# Designing a minibinder for a cadmium efflux system accessory protein

The target is a cadmium efflux system accessory protein from Actinomycetota.

Target sequence: MRKQTDPPVCEVDCVHADKVDELRPVVGGLNGVGEAVANLADDTRFKVLYALSQSELCVCDVAAVVGATTAATSYHLRLLYRTGLVDCRRDGRLVYYRLAEDKMRPVLEAIKSYVLATQVP

Starting binder: SNREHKRKLIEVAEETGEEYGEEEAAELLKQMIREAPDSPESVLLAAIAVLVFMILARRRARARQQ

This is the structural model for those sequences.
Amino acid sequence: MRKQTDPPVCEVDCVHADKVDELRPVVGGLNGVGEAVANLADDTRFKVLYALSQSELCVCDVAAVVGATTAATSYHLRLLYRTGLVDCRRDGRLVYYRLAEDKMRPVLEAIKSYVLATQVP
Amino acid sequence: SNREHKRKLIEVAEETGEEYGEEEAAELLKQMIREAPDSPESVLLAAIAVLVFMILARRRARARQQ
């Protein structure tokens, strides 16, 4: 069988300058793809985002809705805030979060519709 | 309906492209959604693509302003 757990490695440490110099500017410009995808790649974070699409909520209410700790919920909210998907405001001693843009709501509804239509009994 | 979801996704892509100066990318995305089947799987992929487009378009627009 041709099974290996790891691919072979180079026996020397050599950089081919011409090819590297050609590729570096193109590859170096490919920033943000992983972050954008990673924001979608967490079930709890999607639930947080969807809950906020339905109502403006404080951190404790979000945590209760999604069944997570307040600490974990705060982490997800900070990530969503940094990417611009949610905004927050202070109201007294509480911080409330909401979707940054209403146009995101139909996108989240399309995803929810798929998930509910394909649930395994 | 899947057709209704696709229509709304196309509108979001257009609005995003206009807001963040990514009209060419938005037109490509809208065309892809129009040509995709009216299946639940295609709608899911389109929705994910639109959401990723929104994140990347916003990021690129902010980078231009710095």

All structures and binding effects described here are computed estimates, untested by experiment.

## Contacts along the binder's first and third helices

The first mutant combines E19F, P40Y and A47V. In the starting binder, our initial baseline, Glu19 forms a salt bridge with target Lys103 near the like-charged Glu101, while Pro40 and Ala47 rest against target Tyr114 and Ile111, respectively. The mutant's predicted affinity falls sharply. It has no reliable bound pose, so a lost charge pair and crowding by larger side chains are only possible explanations.

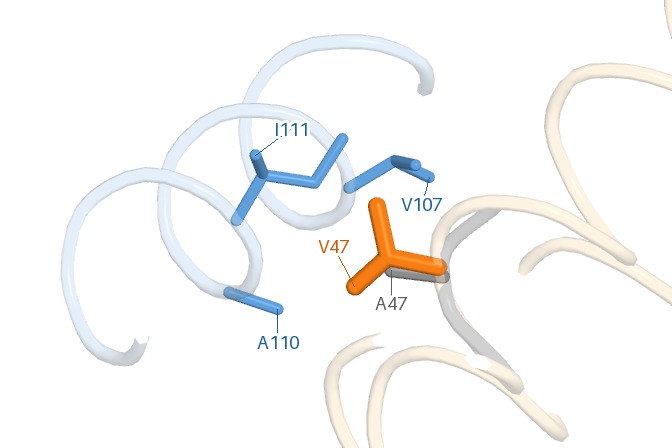
A47V overlaid on the earlier pose near target Val107, Ala110 and Ile111, with the old side chain gray, the new one orange and target residues blue. Dashes in these pictures mark polar contacts in a single prediction; the text follows the consensus of the predictions, so the two can differ.

L44V and V52Y alter the binder's third helix, where Leu44 lies against target Ile111 and Tyr114, and Val52 meets target Ala36. Modeled binding moves downward from the baseline. The binder's placement becomes uncertain; valine may be too short, or tyrosine too bulky.

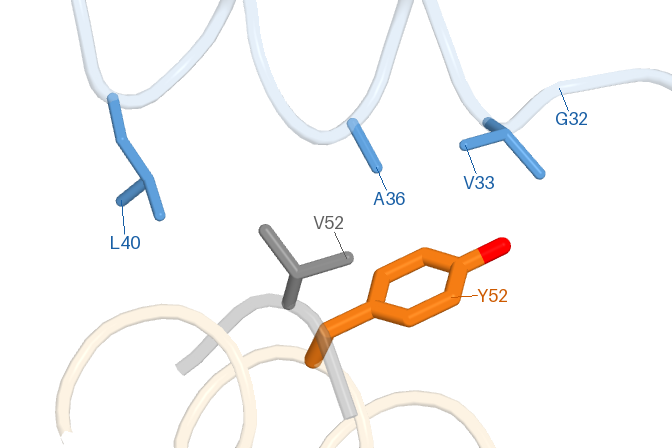
V52Y beside target Gly32, Val33, Ala36 and Leu40.

I48G removes a binder side chain that only grazes target Leu40. With this mutation, the binder is predicted to bind less strongly. No dependable pose emerges, but glycine's flexibility could destabilize the helix even where little direct contact is at stake.

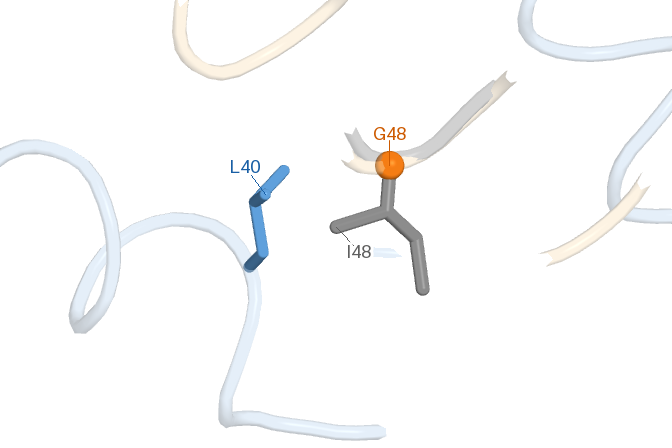
I48G overlaid on the earlier pose beside target Leu40.

In the binder's first helix, K8Y and V12H replace a lysine touching target Pro106 and a valine touching target Lys103 and Val107. Affinity is estimated to be far below the baseline's. The new contacts cannot be assigned with confidence. Polar histidine may suit valine's site poorly, though neither mutation is tested alone.

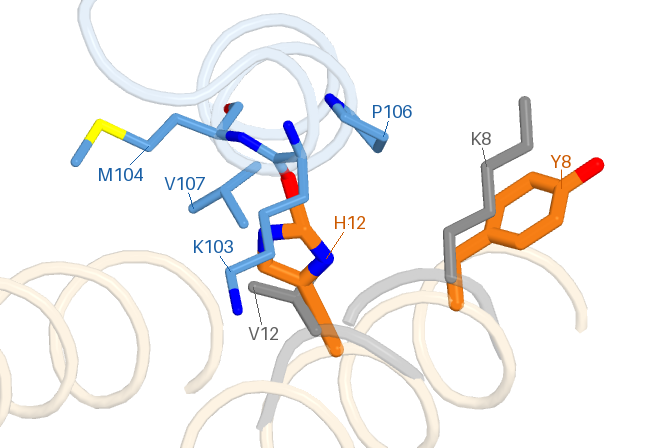
V12H and K8Y near target Lys103, Met104, Pro106 and Val107.

L44I swaps the binder leucine facing target Ile111 and Tyr114 for its isomer. Predicted affinity decreases, and the starting design remains the baseline. The pose is again uncertain. Isoleucine and valine both branch next to the backbone, which suggests that this shape fits poorly here despite being hydrophobic.

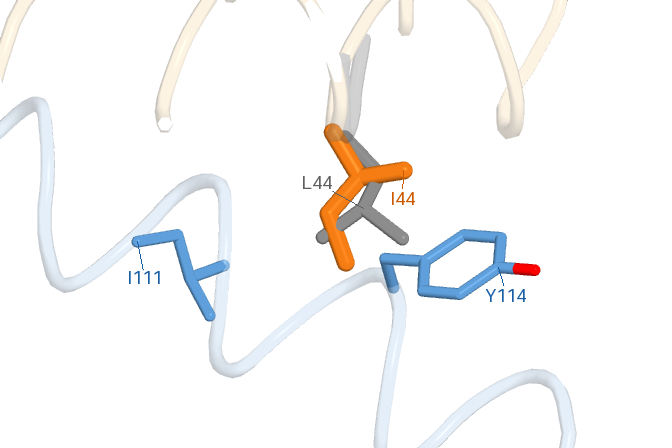
L44I against target Ile111 and Tyr114.

## Around target Leu40, Met104 and their neighbors

L51F places an aromatic ring midway along the binder's third helix, where leucine contacts target Leu40 and Met104. Modeled binding moves sharply upward, and this mutant becomes the baseline. Phe51 keeps those partners and also reaches target Asn39, Leu49, Leu85 and Val107, probably filling a largely hydrophobic pocket more completely. Elsewhere, binder Val50 gains target Val107 and binder Ile55 gains target Thr83, while binder Glu41 leaves target Tyr114.

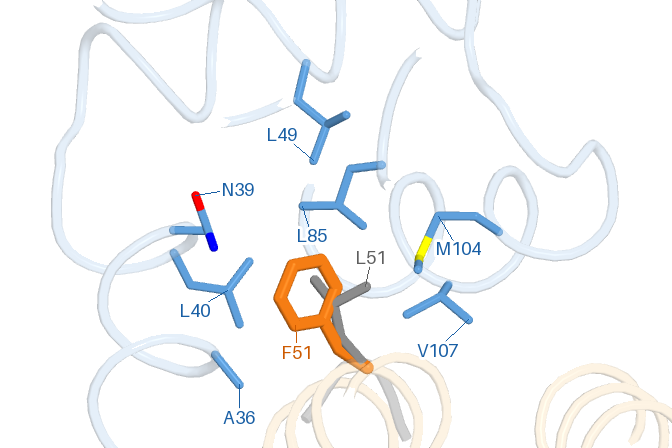
L51F among target Asn39, Leu40, Leu49, Leu85, Met104 and Val107.

The next mutant pairs K8Y with E19Y, replacing the lysine against target Pro106 and the glutamate paired with target Lys103. This binder is expected to bind much less strongly. Its Tyr8 only brushes target Pro106, and its Tyr19 finds no lasting partner. Losing the salt bridge may outweigh any relief from repulsion by target Glu101, although K8Y could also contribute.

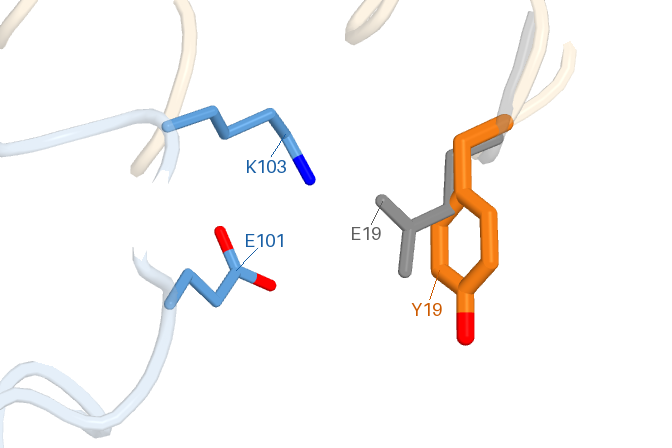
E19Y near target Glu101 and Lys103.

E35N, L44F and I55Y come together. Binder Glu35, on the second helix, has no stable target contact; Leu44 touches target Ile111 and Tyr114, and Ile55 touches target Ala36, Thr83 and Leu85. Estimated affinity is higher than the baseline's, so all three carry forward. Asn35 stays out of contact, and Phe44 keeps leucine's partners. Tyr55 gives up target Leu85 but lies against the target's own Glu35 and hydrogen bonds to it. A ring tipped with a hydroxyl plausibly suits this partly polar patch. Binder Ile48 also shifts from target Leu40 to Ile111.

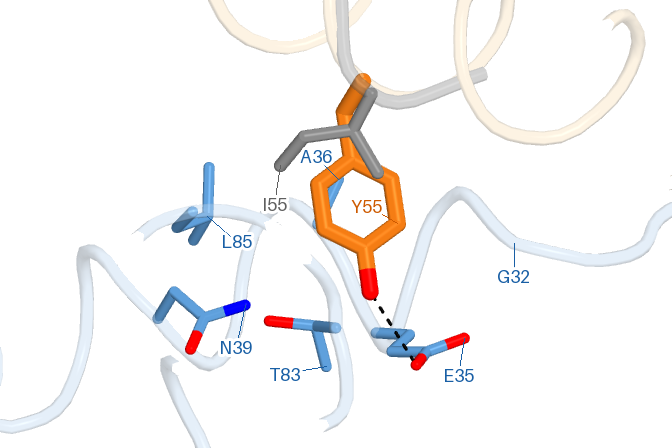
I55Y among target Glu35, Ala36, Thr83 and Leu85.

I48Y and R58K change that isoleucine and binder Arg58, which hydrogen bonds to the backbone of target Gly84 and forms a salt bridge with target Glu101. Predicted affinity drops steeply. Lys58 keeps the backbone bond but loses the bridge, while Tyr48 touches target Leu40 and Ile111. Arginine's broad charged group may be better at serving both partners, or tyrosine may crowd the interface.

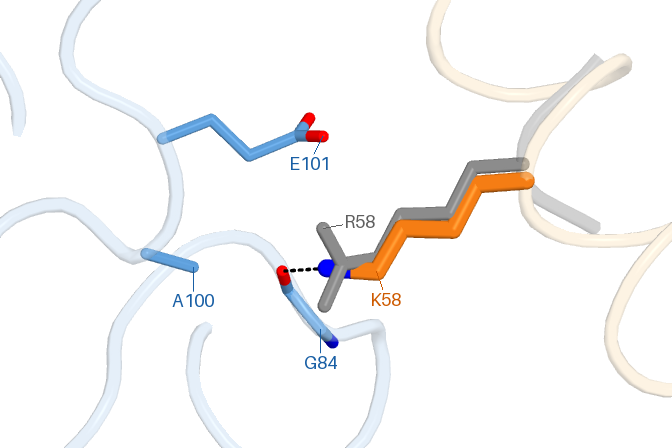
R58K beside target Gly84, Ala100 and Glu101.

Y55I reverts the binder tyrosine that contacts target Glu35, Ala36 and Thr83. In the model, binding moves downward. Ile55 regains target Leu85 but loses target Glu35, and binder Arg58 loses its salt bridge. This single reversal supports a contribution from Tyr55 itself, probably in part through its hydrogen bond.

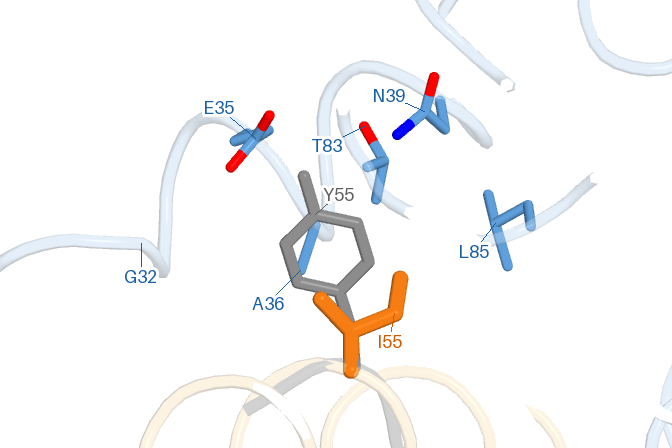
Y55I among target Glu35, Ala36, Thr83 and Leu85.

## Along the target helix from Lys103 to Tyr114

H5I replaces a binder histidine that sits against target Glu109, Ala110 and Ser113 and hydrogen bonds to the serine. The resulting binder is predicted to bind less strongly. Ile5 retains only target Ala110, and some packing elsewhere disappears. Isoleucine's side chain cannot hydrogen bond, a likely disadvantage here.

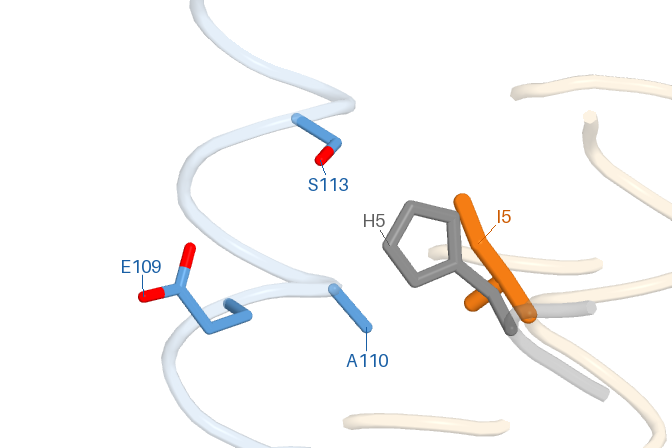
H5I near target Glu109, Ala110 and Ser113.

E15D, F44P and I48H alter a binder glutamate that skims target Lys103, the ring against target Ile111 and Tyr114, and the isoleucine that also meets Ile111. Affinity is estimated to be far lower than the baseline's. No trustworthy pose results. Proline's tendency to break helices makes F44P a suspect, but the effects cannot be separated.

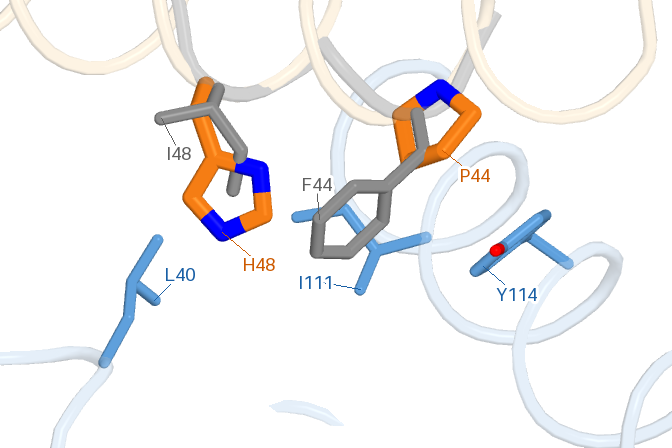
I48H and F44P near target Leu40, Ile111 and Tyr114.

F51N substitutes a small polar amide for the binder ring lying among target Ala36, Asn39, Leu40, Leu85 and Met104. Computed affinity decreases greatly, and the binder cannot be placed reliably. With phenylalanine favored over both leucine and asparagine, this pocket appears to reward hydrophobic bulk.

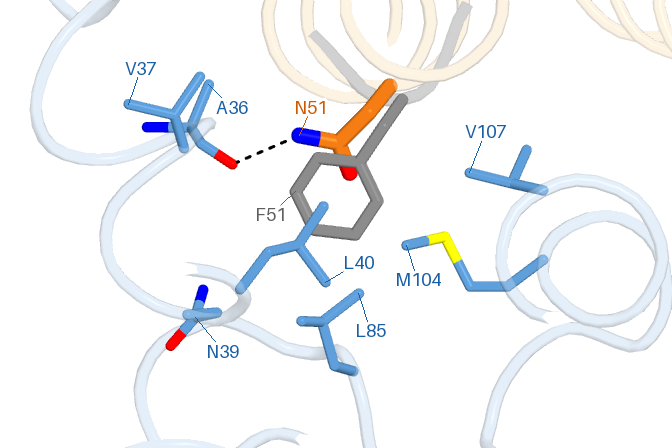
F51N among target Ala36, Asn39, Leu40, Leu85 and Met104.

V50A and M54I change the binder valine touching target Val107 and the methionine touching target Lys103 and Met104. Modeled binding moves upward, and both mutations join the baseline. Ala50 hardly reaches target Val107, while Ile54 keeps methionine's partners. Binder Thr16 now meets target Lys103, binder Val52 meets target Ala36, and binder Arg62 hydrogen bonds to the backbone of target Thr83, although binder Lys8 and Leu9 lose some packing. The helices may settle differently, but the local contacts do not explain the gain.

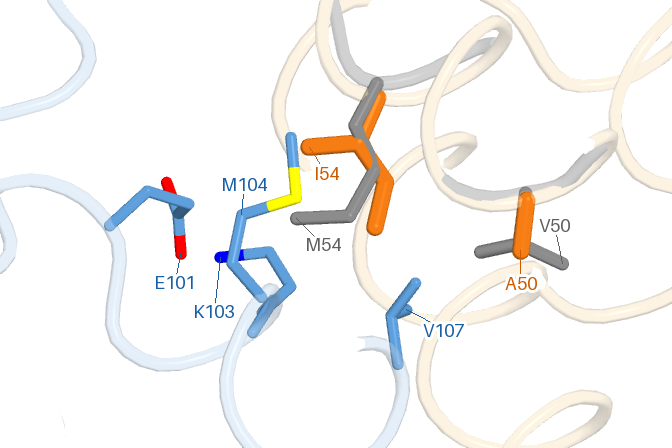
M54I and V50A near target Glu101, Lys103, Met104 and Val107.

H5R and A47F replace the binder histidine bonded to target Ser113 and the alanine against target Ile111. Bearing both, the binder is expected to bind much less strongly. Arg5 scarcely contacts the serine. Phe47 spreads across target Ala110, Ile111 and Tyr114, yet binder Val12 and Thr16 lose target Lys103. The ring may wedge the surfaces apart, compounding the missing hydrogen bond.

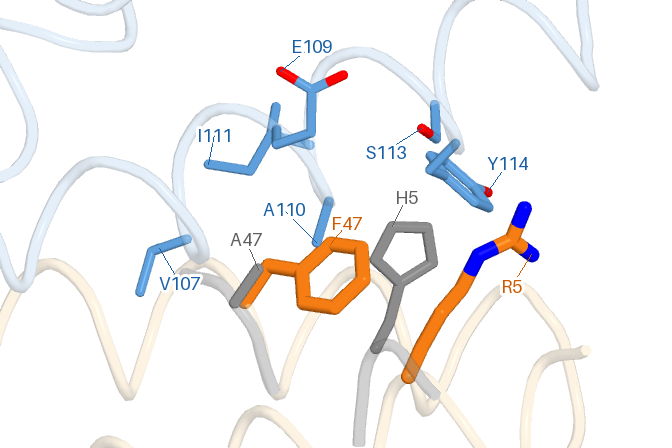
A47F and H5R near target Ala110, Ile111, Ser113 and Tyr114.

## The edge at target Thr83

R62A trims the binder arginine that hydrogen bonds to the backbone of target Thr83. Estimated affinity is close to that of the baseline, which is retained. Ala62 has no persistent partner, and binder Arg59 loses contact with target Asn31 and Gly32. These peripheral interactions seem to add little, perhaps because water competes for them.

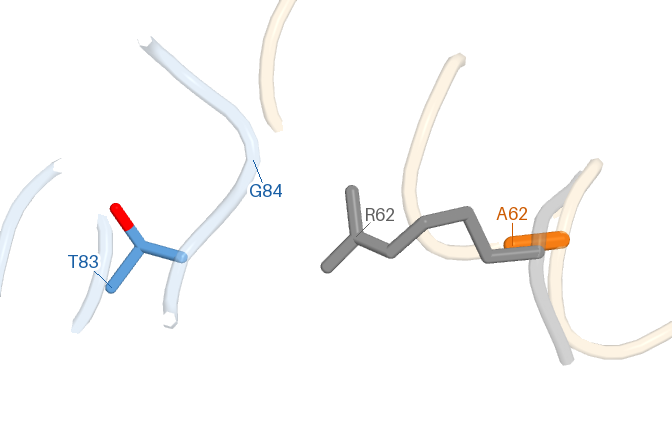
R62A beside target Thr83 and Gly84.

## What this target wants from a binder

The best design carries E35N, L44F, V50A, L51F, M54I and I55Y, and is predicted to bind far more strongly than the starting binder, with a confidently modeled interface.

Final binder: SNREHKRKLIEVAEETGEEYGEEEAAELLKQMIRNAPDSPESVFLAAIAAFVFIYLARRRARARQQ

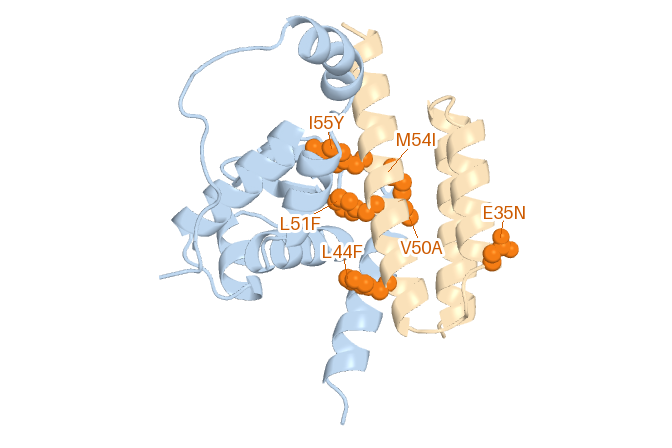
The final complex, with the target pale blue, the binder pale orange and side chains that differ from the start as orange spheres.

The predictions favor a hydrophobic face on the binder's third helix, anchored by Phe51 among target Leu40, Leu49, Leu85, Met104 and Val107. Binder Phe44, Ala47 and Ile48 extend this face over target Ile111. Phe44, Ala50 and Ile54 are compatible with stronger predicted binding, but their individual contributions, like that of Asn35, are unresolved.

Around this core, the models favor specific polar partners: binder Tyr55 for target Glu35, and binder His5 for target Ser113. Keeping binder Arg58 for target Gly84 and Glu101, and binder Glu19 for target Lys103, also looks useful, though that evidence comes from combined mutations. Binder Arg62 appears dispensable.

The predictions argue against a small polar residue at binder position 51, branching next to the backbone at 44, and glycine at 48. More tentatively, they discourage proline within the third helix, larger side chains at 47 and tyrosine at 8.